# Mutating a minibinder against muconolactone delta-isomerase

The target was muconolactone delta-isomerase from Pseudomonadota.

Target sequence: MITAQNLKSKTVGLCCMVALAVASCLTPEAHAADQAGSAATDKVPTTRILAIGSFTRQPTKAQLDQMVPQEVSDTAWLAMDGKIDQWFARQDEEGVVFLMNVKTPDEAHALLEKLPLGRAGLMKFQLIPVGPLWPLTYLMRPRPKP

Starting binder sequence: GDRRIIIRDEDGDVEVIEVDKDEDDRRMLELALRYVLRFIEDYKERNGASNVNWELPIRPYRDANGDRRAFFFLRIQGRPPLEIELEL

Modelled complex:
Amino acid sequence: MITAQNLKSKTVGLCCMVALAVASCLTPEAHAADQAGSAATDKVPTTRILAIGSFTRQPTKAQLDQMVPQEVSDTAWLAMDGKIDQWFARQDEEGVVFLMNVKTPDEAHALLEKLPLGRAGLMKFQLIPVGPLWPLTYLMRPRPKP
Amino acid sequence: GDRRIIIRDEDGDVEVIEVDKDEDDRRMLELALRYVLRFIEDYKERNGASNVNWELPIRPYRDANGDRRAFFFLRIQGRPPLEIELEL
């Protein structure tokens, strides 16, 4: 469900204190891959990469004014090239979320590192492989009786 | 011939913007995005809204001749989508 969040607009006066975004997030997706090990998981493909972008440090207004026009242009071109299926501005902090139409985190990383903010080291992404919602198959199981 | 940006508005009317075949593909993309942004601002003004719930998926494809095209689908909650097609 993607909606405009109007709840925070009336409390905007507090947003100035969010300048200390720490880019110390855990980056590797290896833990999720380490837990996939059976032949059954080999049949649930990765079909997209969810990319969660954060600034590594607070950019100045001058940096944003200089870089963001080209950043947006290049990002829109990735979407035109079929690499981004959906794109969003984050509402919990400054950043972006892309649903990328690529099959591996390495491919997603390579594309994102070519963007101006990525090349400058100002933005990093947590990359989460995603695929079909296989738990829907539980609906084919008998329901427990009381 | 020339390349086109084709816009179908909420009333079903079609607007065609012809662009020189040698025009920069990135400039065509920028023109389409600027149109969408102006449409959103005009929609807010007409409806007295300070904010609207919108999304803009982009769907590139190749037509029957193998030429590149893209659809932009501006979705504003509560109304039919605005459709924009680019001939690249």

All structures and effects on binding here are a computational model's estimates, presumably reasonable but never measured.

## 1. D25E, R26E, A70I

Carrying D25E, R26E and A70I, the binder was predicted to bind far worse than the starting design, which remained the working design. Originally, binder Asp25 and Arg26 lay against target Trp77, Arg26 formed a salt bridge with target Asp74, and binder Ala70 rested on target Met80. The variant could not be placed reliably. Reversing the charge opposite target Asp74 probably turned attraction into repulsion, though the two enlarged side chains may also have interfered.

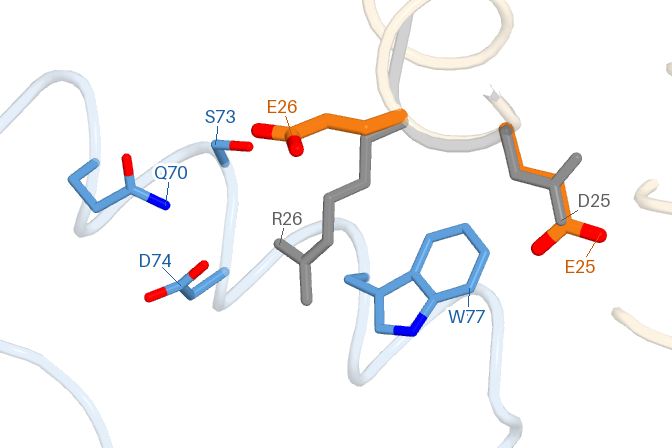
R26E and D25E on the earlier pose near target Ser73, Asp74 and Trp77, with old side chains gray, new ones orange and target residues blue. Dashes in these pictures mark polar contacts in a single prediction; the description keeps to bonds found in a majority of the models.

## 2. I7L, L37V, R38Q

The predicted effect of I7L, L37V and R38Q was improved target engagement, and this variant became the working design. None of the original residues had a stable target contact. Afterwards, Gln38 in the binder's helix touched target Lys8, and the pose shifted, separating binder Phe72 from target Met80. A neutral glutamine may suit a nearby lysine better than a positive arginine does, but the other mutations could have contributed indirectly.

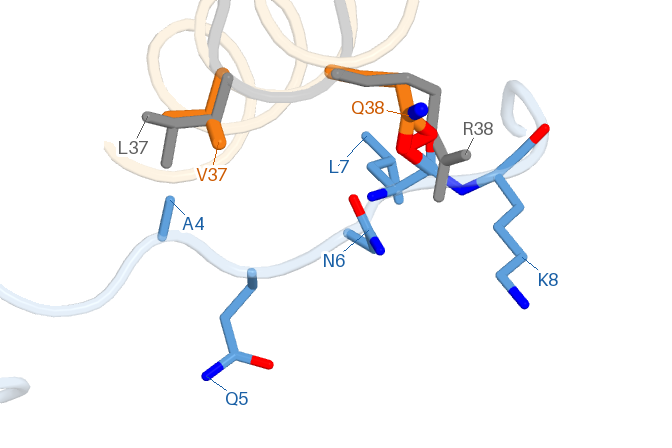
R38Q and L37V on the new pose, beside target Ala4 through Lys8.

## 3. Y35F, N51E, D67N

Predicted binding after Y35F, N51E and D67N was about the same, and the working design stayed. The mutations removed a hydroxyl from the binder's helix, added a charge to a loop and neutralized one in the third strand. None of these sites engaged the target steadily before or after. A shift brought binder Arg68 onto target Met80 without evident benefit.

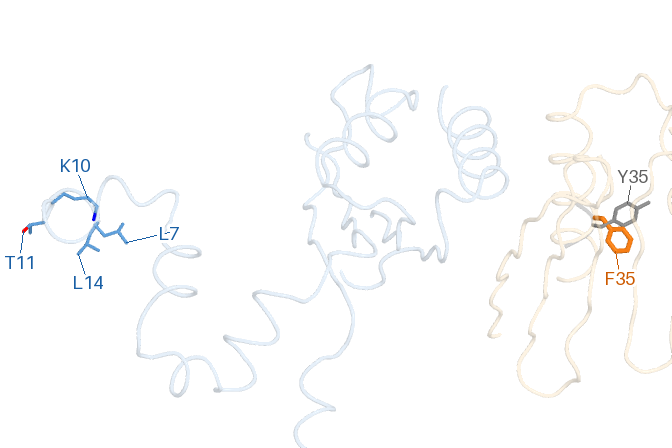
Y35F with target Leu7, Lys10, Thr11 and Leu14.

## 4. I17Y, I58Y, F73W

With I17Y, I58Y and F73W, the binder was predicted to underperform the working design badly, and no dependable pose emerged. Of the three, only the binder's loop residue Ile58 had been in steady contact, against target Trp87. A bulkier tyrosine with a polar tip may have fitted poorly there. The larger side chains at loop position 17 and strand position 73 could also have strained the binder's fold.

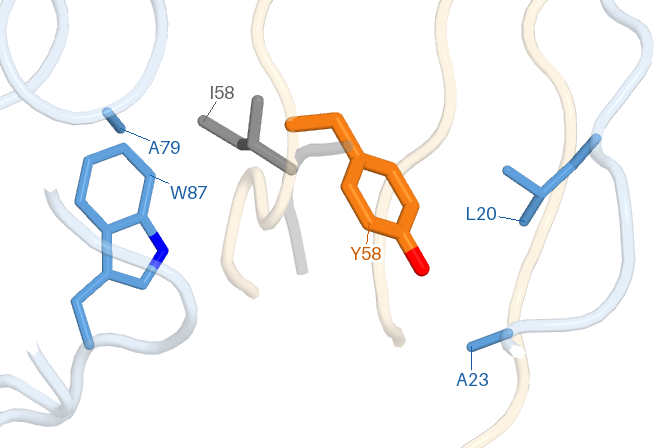
I58Y on the earlier pose, with target Leu20, Ala23, Ala79 and Trp87.

## 5. V16P, R69A

Carrying V16P and R69A, the binder improved in predicted binding and became the working design. Binder loop position 16 made no lasting contact, and position 69 in the third strand only grazed target Met80 as either residue. The pose adjusted, however, so that binder Glu30 met target Ser73 and binder Leu86 met target Met80. A stiffer loop or the removal of a long, charged side chain may have allowed this seating.

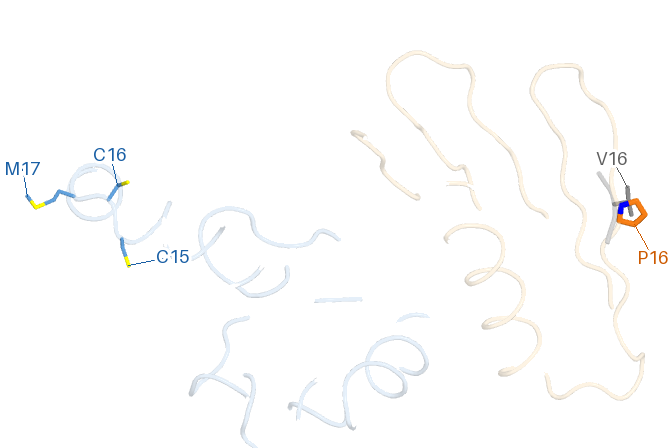
V16P with target Cys15, Cys16 and Met17.

## 6. L7A, D24P, K44Q

The computed effect of L7A, D24P and K44Q was better engagement, and all three were carried into the working design. These sites, in the binder's first strand, a loop and the helix, had no steady target contact before or after. In the shifted pose, binder Glu55 gained a backbone hydrogen bond to target Trp87 and leaned on target Phe88, while binder Ile58 reached target Ala76. Proline may have steadied the start of the binder's helix, but its contribution was not isolated.

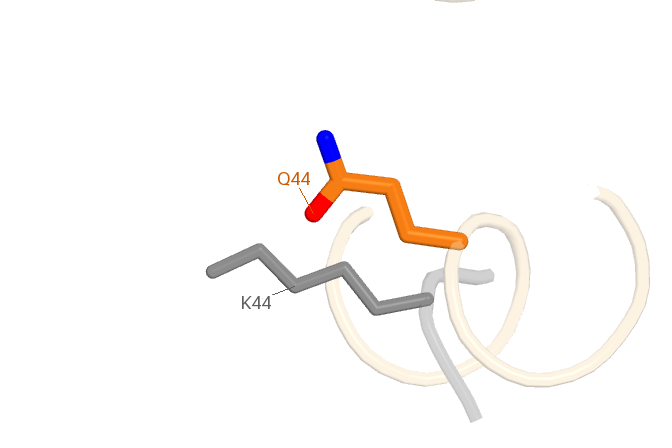
K44Q, with no target residue close enough to draw.

## 7. E30D, A70G

Modelled binding after E30D and A70G was greatly reduced relative to the working design. Glu30 in the binder's helix had hydrogen-bonded to target Ser73, a contact the shorter aspartate lost here. In the third strand, glycine only brushed target Met80, where alanine's methyl group had presumably filled space. Binder Glu55 also lost both its contacts, and binder Ile58 left target Ala76. New contacts from binder Arg26 to target Ser73 and binder Phe72 to target Met80 did not compensate.

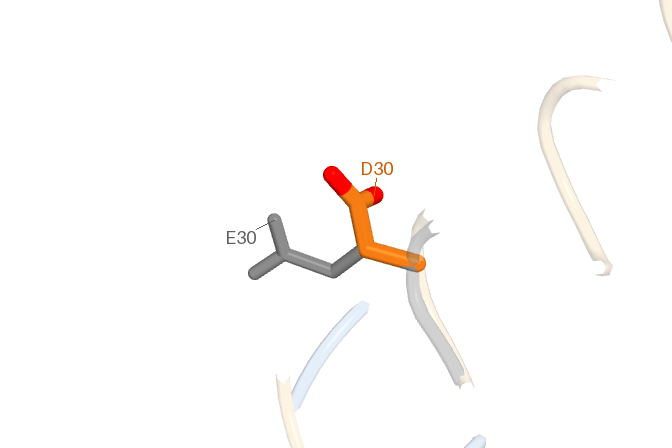
E30D, with the old binder overlaid on the new pose.

## 8. D13N, E15L, A69R

The variant with D13N, E15L and A69R fell far short of the working design in predicted binding. Neither loop site held a target contact, and the restored binder Arg69 merely skimmed target Met80, as alanine had. The damage appeared indirect: the pose moved, pulling binder Leu29 off target Met80 and binder Glu55 off target Trp87 and Phe88.

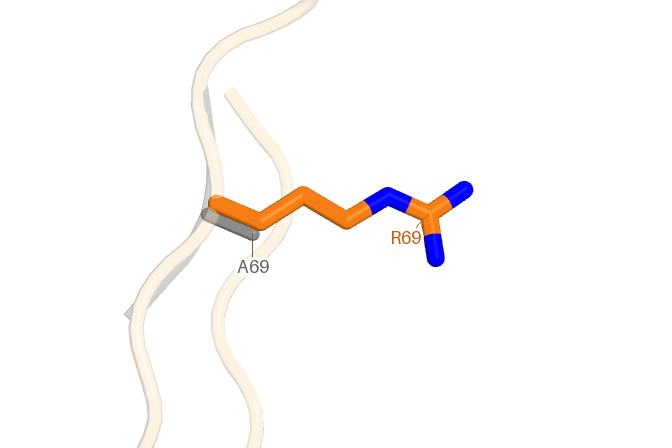
A69R, with the old binder superimposed on the new pose.

## 9. E10D, D13N, P81R

Carrying E10D, D13N and P81R, the binder was expected to bind less well than the working design. All three were loop positions without stable target contacts in either form. Binder Pro60 gained contact with target Gly82, but binder Glu30 no longer nestled against target Ser73, and binder Glu55 released target Trp87 and Phe88. Altered loop charge or flexibility may have caused the shift.

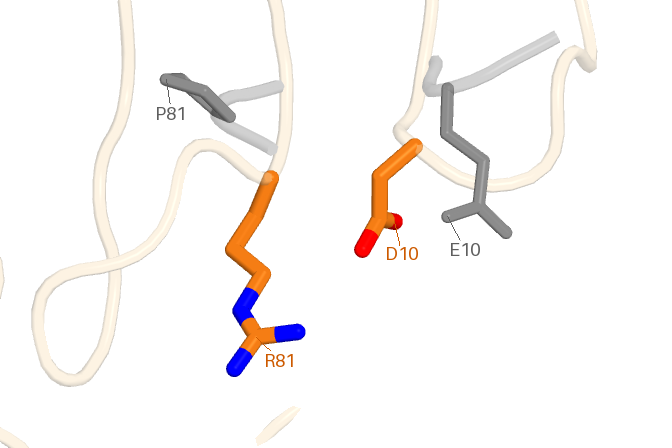
E10D and P81R, shown on the new pose.

## 10. E15L, N51E

The predicted effect of E15L and N51E was a large drop in engagement from the working design, with no trustworthy pose. Neither binder loop residue had touched the target consistently, so the contacts did not explain this. N51E had been tolerated in variant 3, whereas E15L had accompanied the large loss in variant 8. That cast suspicion on the leucine without proving it responsible.

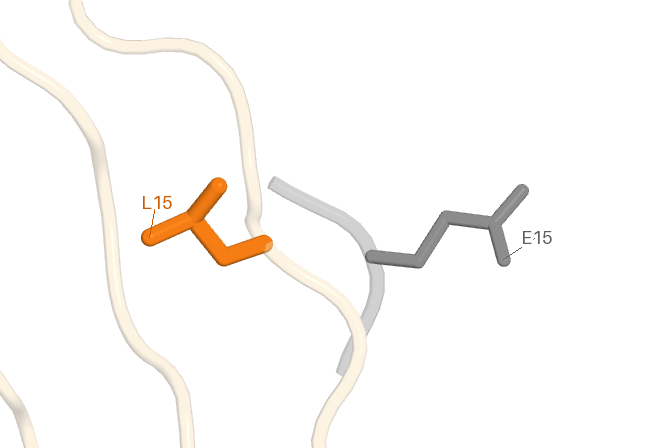
E15L, with the variant overlaid on the earlier pose.

## 11. E30D, A69R, Q77E

Binding after E30D, A69R and Q77E was computed to be far weaker than for the working design. This time binder Asp30 kept the hydrogen bond to target Ser73 but lost glutamate's close packing. Binder position 69 still only grazed target Met80, and binder loop position 77 stayed out of steady contact. Binder Leu86 slipped off target Met80. Looser packing at both target residues may have mattered.

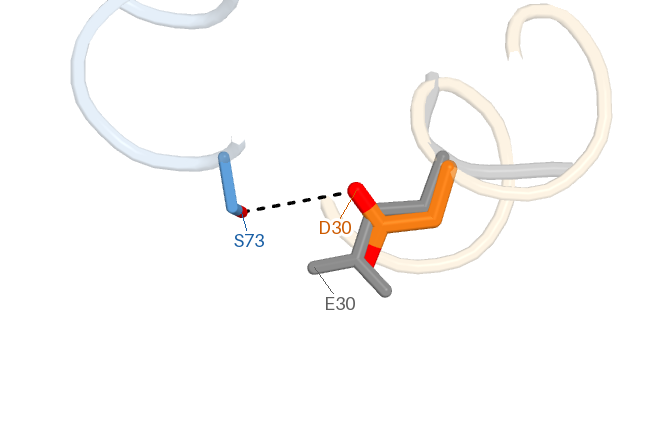
E30D with target Ser73.

## 12. D13N, D67N

With D13N and D67N, the binder underperformed the working design in the prediction. Each mutation removed a negative charge with little change in shape, one in a loop and one in the third strand, neither at a steady contact. Even so, binder Leu29 left target Met80, and binder Glu55 left target Trp87 and Phe88. Why the pose moved was unclear.

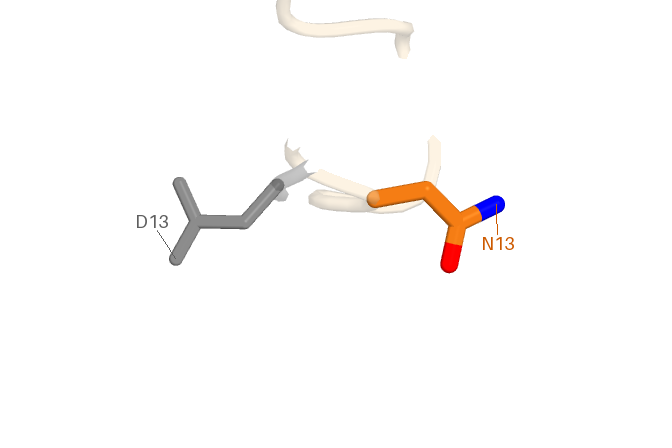
D13N, with no target residue within drawing range.

## 13. E55R, A70P, L88F

Carrying E55R, A70P and L88F, the binder was severely impaired in predicted binding relative to the working design and adopted a different pose. Binder Arg55 kept neither of glutamate's contacts with target Trp87 and Phe88. Binder Pro70 still met target Met80, although proline lacks the backbone NH used in strand pairing. At the binder's C-terminus, Leu88 had spanned target Trp77 and Met80, whereas the larger, flatter phenylalanine retained only the methionine.

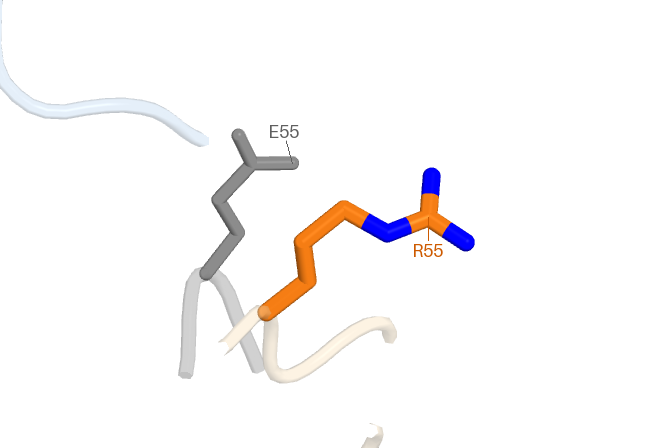
E55R, with the old binder placed on the new pose.

## 14. D25M, L29G, L56K

The modelled effect of D25M, L29G and L56K was far poorer engagement than the working design's, with no reliable placement. Binder Leu29 had covered target Ala76, Trp77 and Met80, so glycine removed a central hydrophobic side chain and probably loosened the binder's helix. Binder Asp25 had rested on target Trp77, and binder Leu56 had made a backbone hydrogen bond to target Trp87. Lysine could in principle preserve that bond, provided the loop kept its shape.

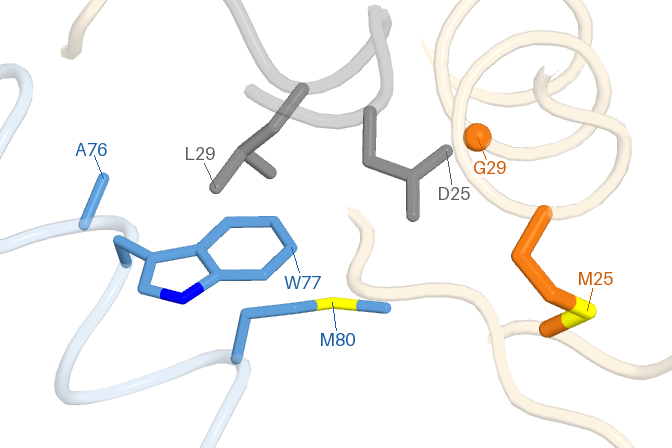
L29G and D25M on the earlier pose, with target Ala76, Trp77 and Met80.

## 15. P16I, M28V

Predicted binding after P16I and M28V was lower than for the working design. Neither binder position contacted the target steadily before or after, yet the binder docked differently. Losing proline may have freed the loop, and the beta-branched valine, less suited to a helix than methionine, may have unsettled the neighboring binder Leu29.

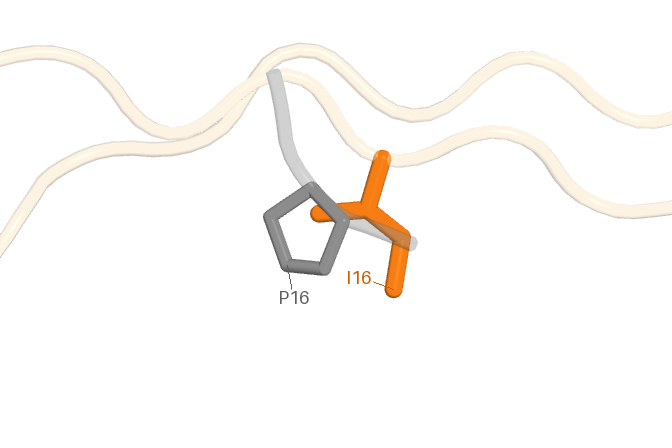
P16I, with no target residue near enough to show.

## 16. R26K, I58Y, L88I

The variant with R26K, I58Y and L88I was predicted to trail the working design by a wide margin. Binder Lys26 stayed against target Trp77 but, despite its positive charge, lost the salt bridge to target Asp74. Binder Tyr58 retained target Ala79 and Met80 while losing Ala76 and Trp87, suggesting that its ring fitted this hydrophobic patch poorly. Binder Ile88 kept leucine's contacts. Binder Phe72 reached target Trp87, but binder Glu55 disengaged.

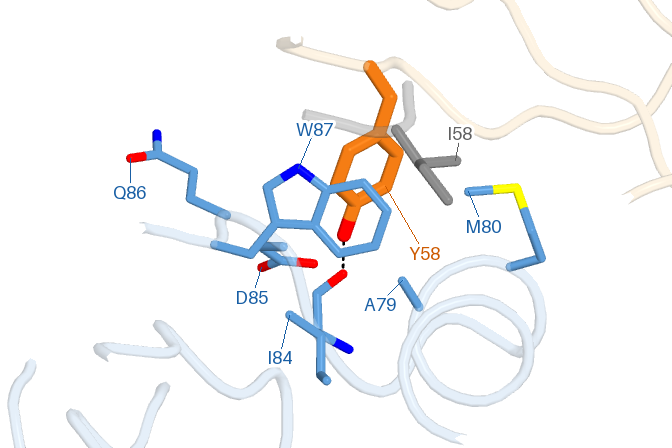
I58Y on the new pose, with target Ala79, Met80 and Ile84 through Trp87.

## 17. R26D, L33F, I58L

Carrying R26D, L33F and I58L, the binder was expected to bind far worse than the working design, and its pose was uncertain. As in variant 1, an acid replaced the arginine paired with target Asp74, making repulsion plausible. Leu33 in the binder's helix had lightly touched target Ala76, where phenylalanine might crowd. Binder Ile58 had fitted among target Ala76, Ala79, Met80 and Trp87, and leucine's different branching could have disturbed that fit.

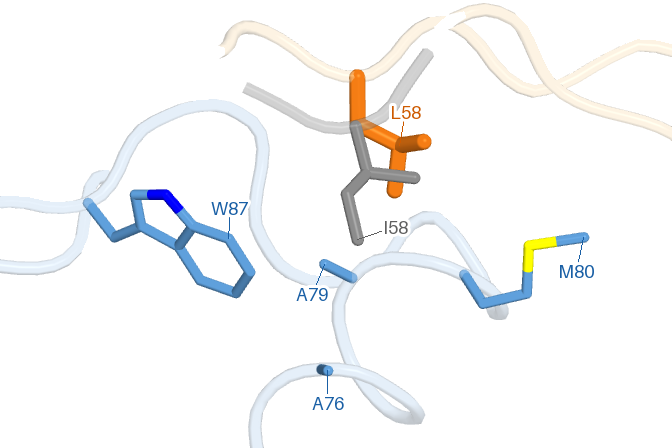
I58L on the earlier pose, with target Ala76, Ala79, Met80 and Trp87.

## 18. A7L, A69R

The computed effect of A7L and A69R, both reversals of earlier mutations, was weaker engagement than the working design's. Neither strand position changed its own target contacts, but binder Leu86 came away from target Met80, as in variant 11. Every variant restoring binder Arg69 had lost ground, suggesting a preference for alanine, although that mutation was never tested alone.

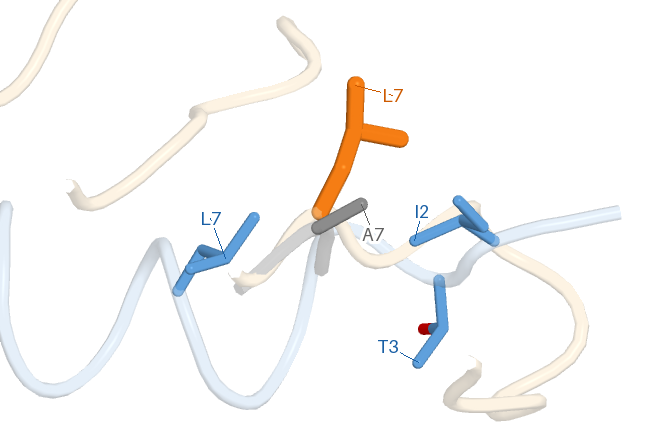
A7L on the new pose, with target Ile2, Thr3 and Leu7.

## 19. P16I, E23V

Binding after P16I and E23V was predicted to decline, and the working design was retained. Both binder loop sites lacked stable target contacts throughout. As the pose shifted, binder Glu55 lost target Trp87 and Phe88, and binder Ile58 lost target Ala76. Together with variants 5 and 15, this hinted that binder Pro16 supported the interface indirectly.

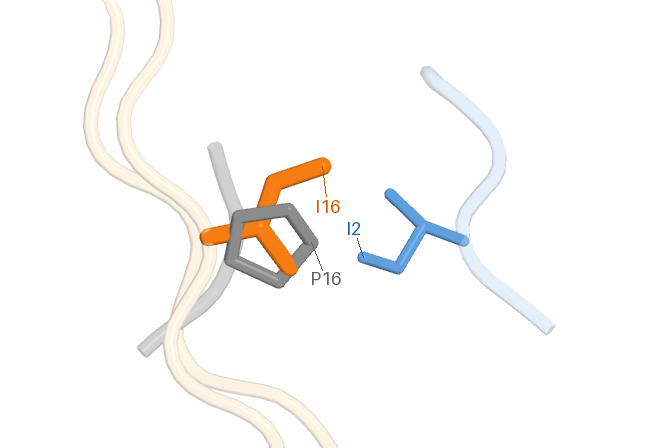
P16I on the new pose, with target Ile2.

## The final design and what the target favors

Variant 6 was the best overall, with a confidently modelled interface and far better predicted binding than the start.

Final binder sequence: GDRRIIARDEDGDVEPIEVDKDEPDRRMLELALRYVVQFIEDYQERNGASNVNWELPIRPYRDANGDRAAFFFLRIQGRPPLEIELEL

It differed from the start by I7A, V16P, D24P, L37V, R38Q, K44Q and R69A. None of these residues was among the final interface's main contacts, so they presumably helped by positioning others.

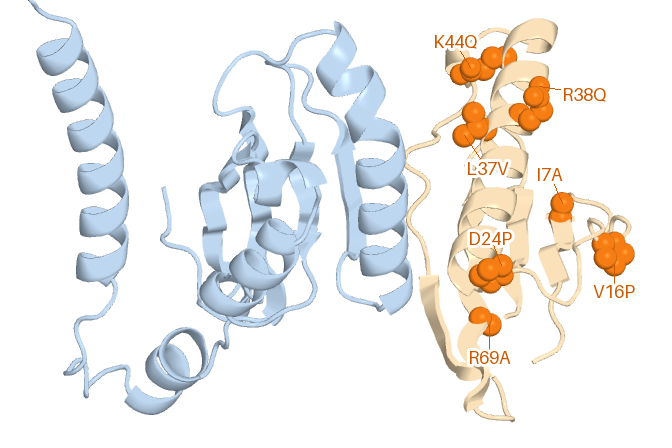
The whole final complex, with the target pale blue, the binder pale orange and side chains that differ from the start as orange spheres.

The predictions favored a binder that covered the hydrophobic helix face formed by target Ala76, Trp77, Ala79 and Met80. Aliphatic side chains did much of this work: binder Leu29 and Ile58 reached several residues each, while Pro60, the small Ala70, Leu86 and Leu88 gathered around target Met80.

Around that patch, the favored design used long polar side chains. Binder Arg26 and Arg68 paired with target Asp74 and Asp81, respectively, and joined binder Asp25 against target Trp77. Binder Glu30 hydrogen-bonded to target Ser73.

Along the target's strand, backbone geometry appeared important. Binder Glu55 and Leu56 made backbone hydrogen bonds to target Trp87, with Glu55 also resting on target Phe88, and binder Arg59 bonded to the backbone of target Asp85.

The predictions argued against an acid at binder position 26, glycine at 29 or 70, a shorter acid at 30, tyrosine at 58 and arginine at 69. They also counselled care with binder Asp13, Glu15 and Pro16, outside the interface. Because mutations always came in groups, each of these preferences remained an inference.